# Nanobody recognition of PqqD

The target is coenzyme PQQ synthesis protein D (PqqD) from Acidobacteriaceae.

Target sequence: MLTGNTTVQRVSHTIDAEFQDSLIMLDPVRGKYLALNAVGRRIWQLLEEPTTVDRLSATLLMEFDVPPTTCLDETRQLLERLSALELLQIDSHG

Starting nanobody, numbered sequentially along the chain: QVQLVESGGGSVQAGGSLRLSCAASGVIPSAPVGGWFRQAPGKQREFVAAIIVLSGSTYYADSVKGRFTITRDNAKNTMYLQMDSLKPEDTAVYYCNAAWGVGPYNLDDYWGQGTQVTVSS

A model of the two together, with the target as the first chain:
Amino acid sequence: MLTGNTTVQRVSHTIDAEFQDSLIMLDPVRGKYLALNAVGRRIWQLLEEPTTVDRLSATLLMEFDVPPTTCLDETRQLLERLSALELLQIDSHG
Amino acid sequence: QVQLVESGGGSVQAGGSLRLSCAASGVIPSAPVGGWFRQAPGKQREFVAAIIVLSGSTYYADSVKGRFTITRDNAKNTMYLQMDSLKPEDTAVYYCNAAWGVGPYNLDDYWGQGTQVTVSS
């Protein structure tokens, strides 16, 4: 479970293509594609450098007109999805 | 129904060249990314090359960089893989693929049936 102070960073091996407001990503290791909407694309950009779930959510709240609990919830859901796809590095301590 | 068909495979001596083609049939949406993968017997499918349609940017596996070239003819909706300086380790079934988004979270990815490339020493 990701906490607000958990450090996360995206992998760098995907091939990324913009398509309208979306991001289409090819993971060449697994031969899989992923689509991200505008908010997900922005999260992916912010993940280029190590950051925390709290910092991501705070940034998104300044850039998008969304309720704070919704923003945090959807950010966590996307990060968990990226982790399950092995596209996210997580600094966790047991 | 979109179908991808590879052609141009065959047998060649080491150091030779082949050009693979990937043609799409049916009603074809504009795919933002197209690619080539290959699978040798007993191995997992591996990435070979990709091209981003709008920018023309290309990407290659390290094992083929400098020897293989991916291109696309948008008017013919056909993607090509030029393979030069072929080595026996390039022997594999080569698959083309393309992905097309039908929504922000859903993709349709299309794969061909594959074409055999055999490189003799």

All structures and binding effects described here are computed predictions, not experimental measurements.

## Design 1: L54Y

The binder's L54, in CDR2, only grazes target E18. Replacing it with tyrosine has a neutral predicted effect, and the starting sequence remains the baseline. The new ring rests against target F19, but this aromatic contact apparently adds little.

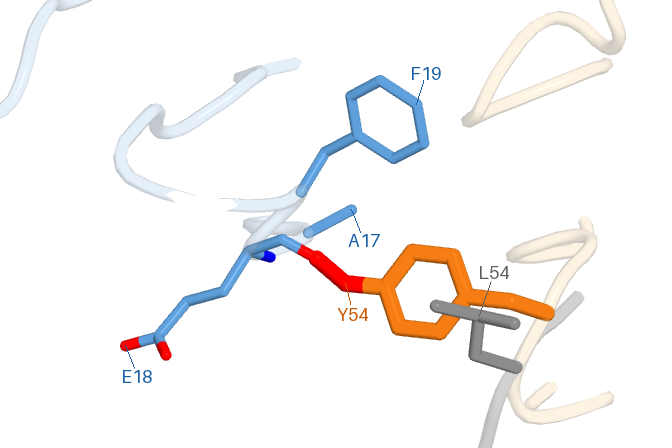
L54Y beside target A17, E18 and F19, with the old side chain gray, the new one orange and target residues blue. Throughout, dashed lines are the polar contacts of just the one model drawn; the text goes by what most predictions agree on, which may be fewer bonds.

## Design 2: L54V+A99D+P104S+L107M

L54 is edited along with three CDR3 residues: A99 lies against target Y33, P104 meets target N37, and L107 covers target I24, Y33, L34 and A35. The combination is predicted to diminish binding and is dropped. No reliable bound arrangement emerges. Burying a charge at 99 or disturbing the leucine at 107 could be costly, but the edits cannot be judged separately.

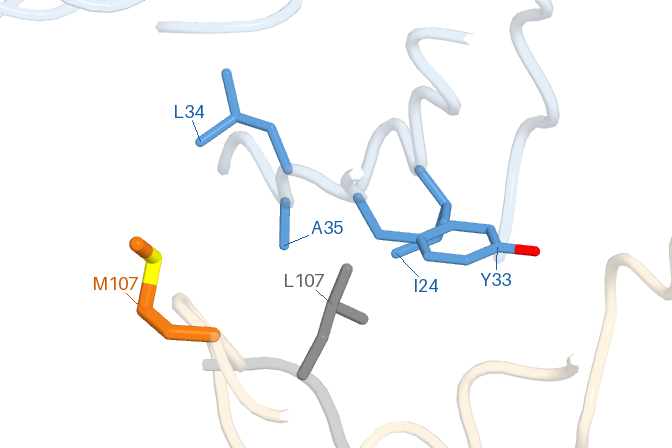
L107M laid onto the baseline pose, near target I24, Y33, L34 and A35.

## Design 3: A99K

Here only A99 changes, giving up the methyl group that touches target Y33. The predicted effect is negative, so alanine stays. The complex again cannot be modelled with confidence. A long, charged side chain probably fits poorly where a small nonpolar one sits against the ring.

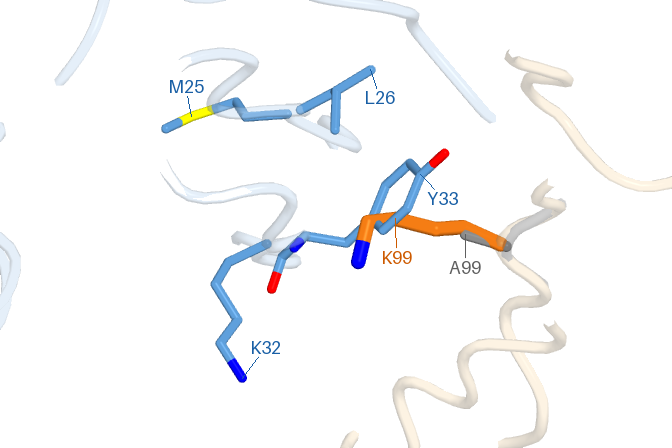
A99K laid onto the baseline pose, near target M25, L26, K32 and Y33.

## Design 4: L54R+D109E

Both original residues make marginal contacts, L54 with target E18 and CDR3's D109 with target Y33. The pair is predicted to boost binding greatly and becomes the baseline.

R54 forms a salt bridge with target E18, while the longer E109 lies against target Y33. Elsewhere, binder V33 gains contact with target A17, and binder Y105 with target L36. Charge pairing and extra reach are both plausible explanations, and neither edit is tested alone.

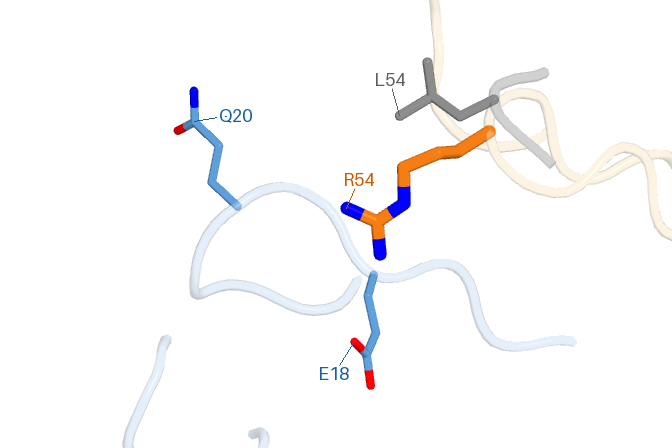
L54R beside target E18 and Q20.

## Design 5: A31I+V33I+G34M+G101L

In CDR1, A31 has no lasting target contact, V33 touches target A17 and Y33, and G34 brushes target Y33. In CDR3, G101 just reaches target I24. The predicted effect of enlarging all four is positive, and they enter the baseline together.

Binder I33 contacts target I15, L26 and Y33, L101 covers target F19 and I24, and binder S30 now meets F19 too. I31 and M34 make no persistent contact. Fuller coverage of the target's hydrophobic strands is the likely benefit. It comes despite the loss of the R54 salt bridge and of a contact between binder Y105 and target R81.

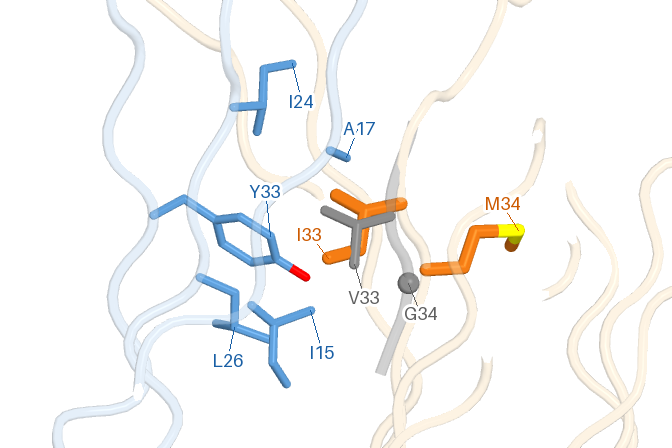
V33I and G34M near target I15, A17, I24, L26 and Y33.

## Design 6: Y105D

Y105, in CDR3, lies against target L36 and N37 and hydrogen-bonds to N37. Aspartate here is predicted to boost binding, and the edit is carried forward.

D105 still touches both residues, though without that hydrogen bond, and neighboring P104 gains a backbone hydrogen bond to target S22. The smaller side chain may let the loop settle better. Its negative charge may also suit the vicinity of target R81, although no salt bridge appears.

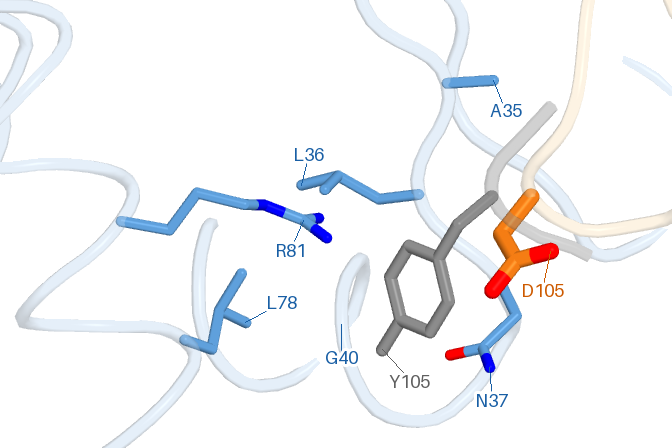
Y105D with target A35, L36, N37 and R81.

## Design 7: I52F

CDR2's I52 sits against target I15 and A17. With phenylalanine in its place, the predicted effect is strongly negative, and the baseline keeps isoleucine. F52 retains these partners and adds target D16, while framework F47 gains target L26. The extra contacts do not explain the decline, but a broad, rigid ring may fit this strand less well than a compact branched chain.

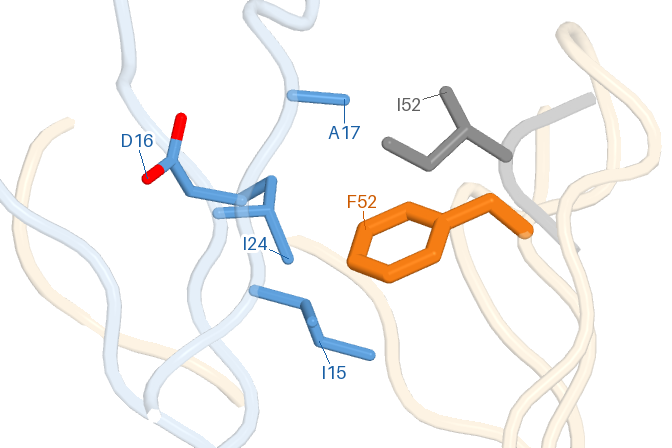
I52F against target I15, D16, A17 and I24.

## Design 8: P29S

P29, in CDR1, has no consistent contact with the target. Serine leaves predicted binding essentially unchanged and is not adopted. It also stays clear of the target, suggesting that neither the proline ring nor its rigidity matters much here.

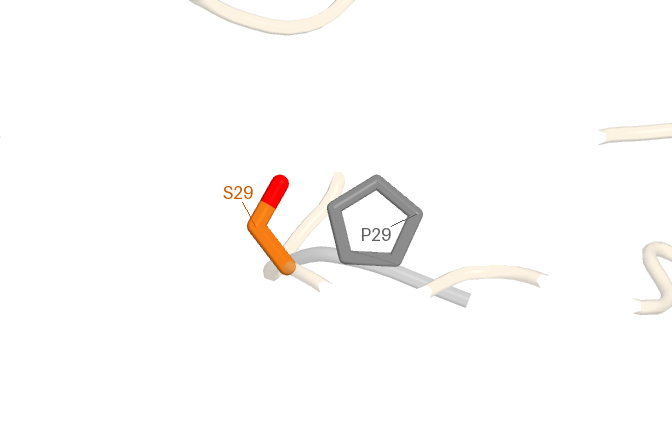
P29S, with no target residue close enough to be drawn.

## Design 9: P32F+Y59A+L101M+E109Y

All four binder positions touch the target: P32 at F19 and I24, Y59 in CDR2 at I15, L101 at F19, S22 and I24, and E109 at Y33. Together the edits are predicted to diminish binding sharply, and none is kept.

F32 and A59 retain their partners, M101 trades target S22 for A35, and Y109 has no stable contact. Binder D105 also loses target L36. Thinner coverage of target I15 and Y33 may contribute, but no single edit can be blamed.

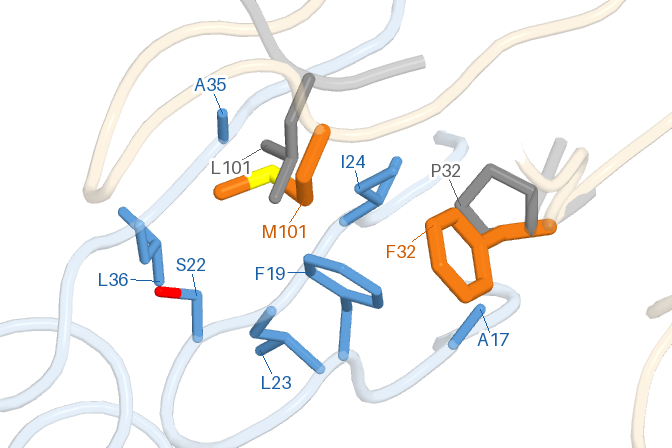
L101M and P32F near target F19, S22, I24 and A35.

## Design 10: S57G

S57 is a CDR2 residue without a regular partner on the target. Removing its side chain has a neutral predicted effect, so the baseline stands. Glycine makes no steady contact either, as expected for a position outside the interface.

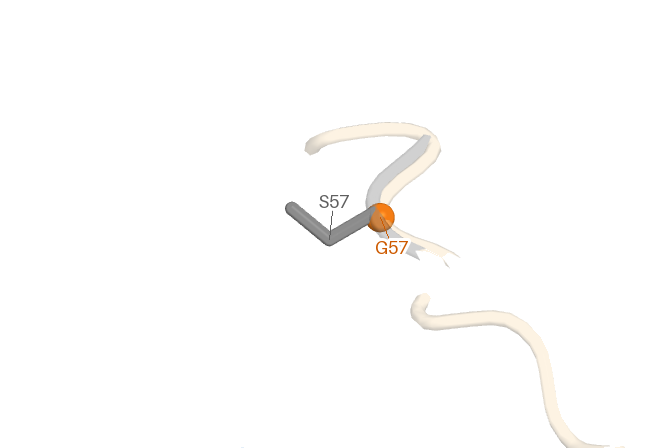
S57G, with no target residue within drawing range.

## Design 11: I33V+Y59I+A99W+D105V

In the current baseline, binder I33 spans target A17, I24, L26 and Y33. Y59 meets target I15, A99 meets target Y33, and D105 meets target L36 and N37. The predicted effect is large and negative, and the set is discarded.

The model finds no dependable placement for the binder. Tryptophan at 99 is a reasonable suspect, given the result with lysine, although the other edits also alter contact residues.

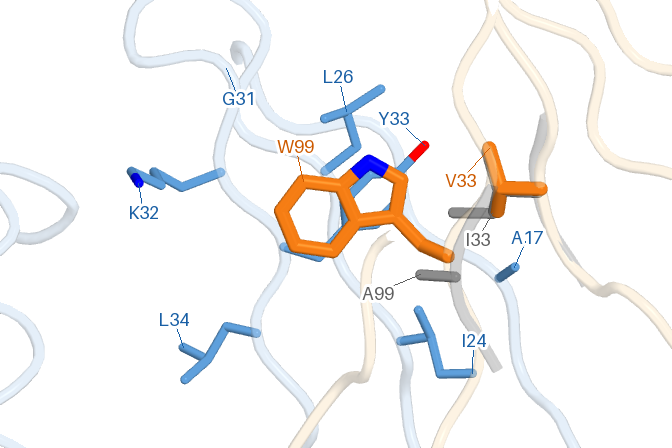
I33V and A99W laid onto the baseline pose, near target A17, I24, L26 and Y33.

## Design 12: P29S+G103A

Neither P29 nor CDR3's G103 engages the target consistently. Predicted binding stays about level when both change, and the baseline is retained. S29 skims target F19, A103 finds no lasting partner, and binder D105 loses target L36. These peripheral shifts seem to matter little.

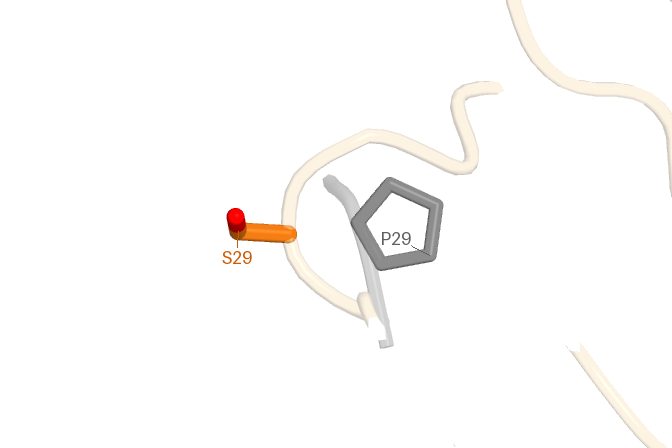
P29S, with the baseline binder laid onto the new pose and no target residue near enough to draw.

## Design 13: Y59H+N97Y+P104N+D105S

Binder Y59 touches target I15, and N97, in CDR3, both contacts and hydrogen-bonds to target Y33. P104 makes its backbone bond to target S22, while D105 lies against target L36 and N37. This design is predicted to diminish binding greatly and is set aside.

H59 still meets I15, and N104 preserves the backbone bond. Y97 touches target L26 and Y33 but loses the hydrogen bond, and S105 only brushes target A35 and N37. The losses at 97 and 105 may outweigh the new contacts, which include binder F47 with target L26 and binder L107 with target I24.

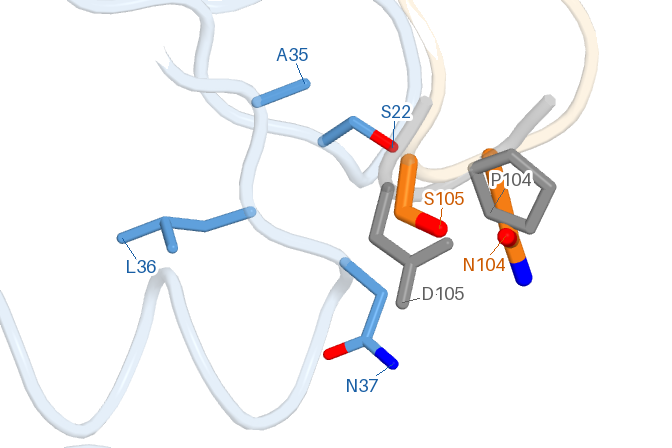
P104N and D105S near target S22, A35, L36 and N37.

## Design 14: G103A

G103, which has no stable target contact, now changes alone. The predicted effect is neutral, and glycine stays. The added methyl finds no partner, while binder P104 gains target N37 and D105 loses target L36. The loop appears to absorb the edit with minor adjustments.

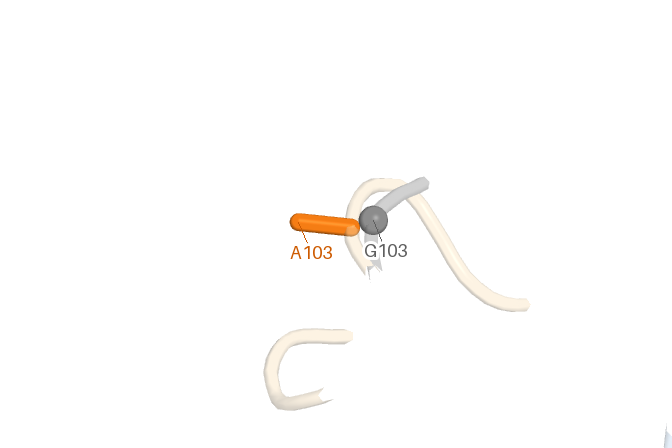
G103A, with no target residue close enough to show.

## Design 15: L101W

L101 rests on target F19, S22 and I24. Tryptophan is predicted to diminish binding, so leucine remains in the baseline.

W101 keeps those contacts and extends to target L23, A35 and L36, and binder L107 gains target I24. However, binder P32 loses target F19, and the bond from P104 to target S22 disappears. The bulky indole seems to win its extra surface by displacing its neighbors.

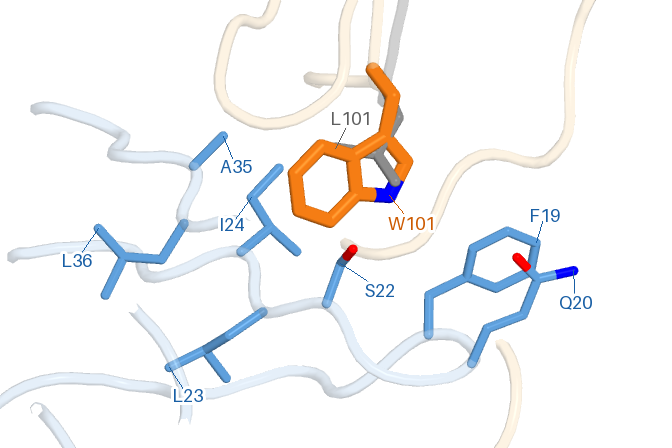
L101W among target F19, S22, L23, I24, A35 and L36.

## Design 16: I33A+N97I+A99N+L101Q

Binder I33 and L101 cover the hydrophobic patch around target I24, while N97 and A99 both meet target Y33, the former with a hydrogen bond. The predicted effect is strongly negative, and the baseline is unchanged.

No trustworthy complex results. The edits remove nonpolar bulk at 33, take away hydrogen-bonding capacity at 97 and introduce polar amides at 99 and 101, any of which could mismatch this surface.

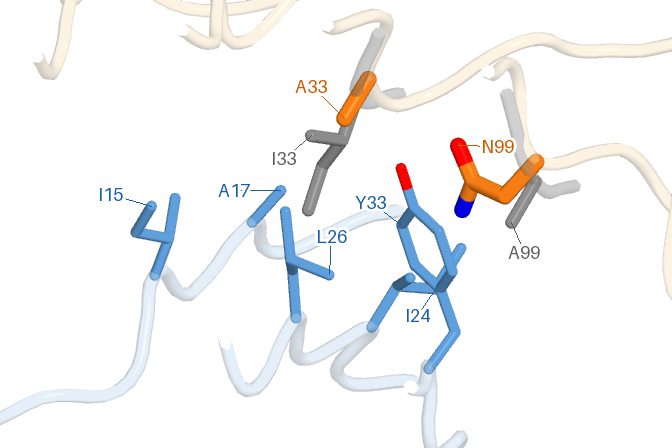
I33A and A99N laid onto the baseline pose, near target I15, A17, I24, L26 and Y33.

## Design 17: I52W+L101I

Binder I52 contacts target I15 and A17, and L101 contacts target F19, S22 and I24. Changing both is predicted to diminish binding severely, and neither edit is retained.

I101 keeps leucine's partners, whereas W52 spreads onto target D16 and I24. Binder F47 gains target L26, and P104 forms a backbone-to-backbone hydrogen bond with target N37. The resemblance to I52F points to aromatic bulk at 52, though L101I may share the cost.

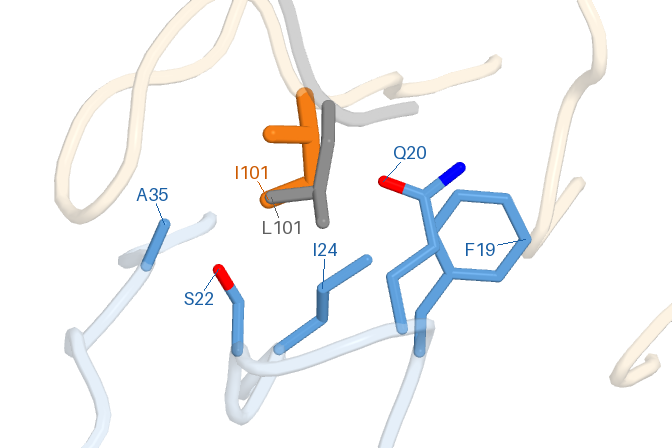
L101I beside target F19, Q20, S22, I24 and A35.

## Design 18: Y59L

Y59 lies against target I15. For leucine the predicted effect is negative, so tyrosine is kept. L59 touches the same residue, leaving the difference unexplained by contacts alone. The flat ring may simply cover I15 better.

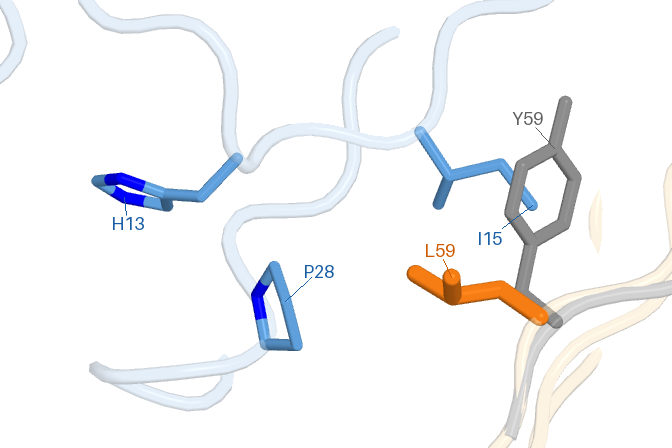
Y59L near target H13, I15 and P28.

## The resulting nanobody

The best overall is design 6, which carries A31I+V33I+G34M+L54R+G101L+Y105D+D109E. It is predicted to bind far better than the starting nanobody, and its modelled interface is moderately confident.

Final sequence: QVQLVESGGGSVQAGGSLRLSCAASGVIPSIPIMGWFRQAPGKQREFVAAIIVRSGSTYYADSVKGRFTITRDNAKNTMYLQMDSLKPEDTAVYYCNAAWLVGPDNLDEYWGQGTQVTVSS

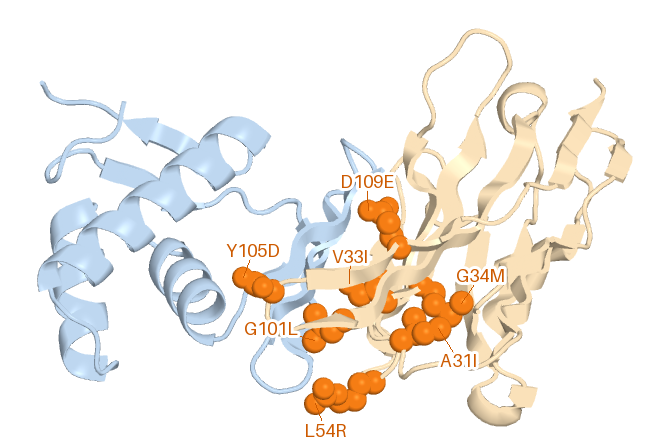
The whole final complex, with the target pale blue, the binder pale orange and side chains that differ from the start as orange spheres.

## What PqqD wants from a binder

The predictions favor close, moderately sized nonpolar coverage of the target's strands. Binder P32 and L101 cover target F19 and I24, and binder I33 spans target A17, I24, L26 and Y33. I52 and Y59 share target I15, where the models prefer a branched aliphatic residue at 52 and tyrosine at 59. Framework F37 and F47, never edited, extend the interface across target I15, L26, P28 and G31.

Target Y33 is a hub, met by the binder's hydrogen-bonding N97, small A99, nonpolar L107 and longer-reaching E109. Nearby, the predictions favor aspartate over tyrosine at 105, beside target L36 and N37, with the backbone of P104 bonding to target S22. R54 arrives as part of a large predicted gain, but its salt bridge does not persist and so appears dispensable.

The models argue against aromatic residues at 52, tryptophan at 101, leucine at 59 and lysine at 99, and every design that enlarges A99 loses its reliable placement. The small edits tried at 29, 57 and 103 make little predicted difference. On this surface, the predictions favor side chains that fit alongside their neighbors over those that merely touch more of the target.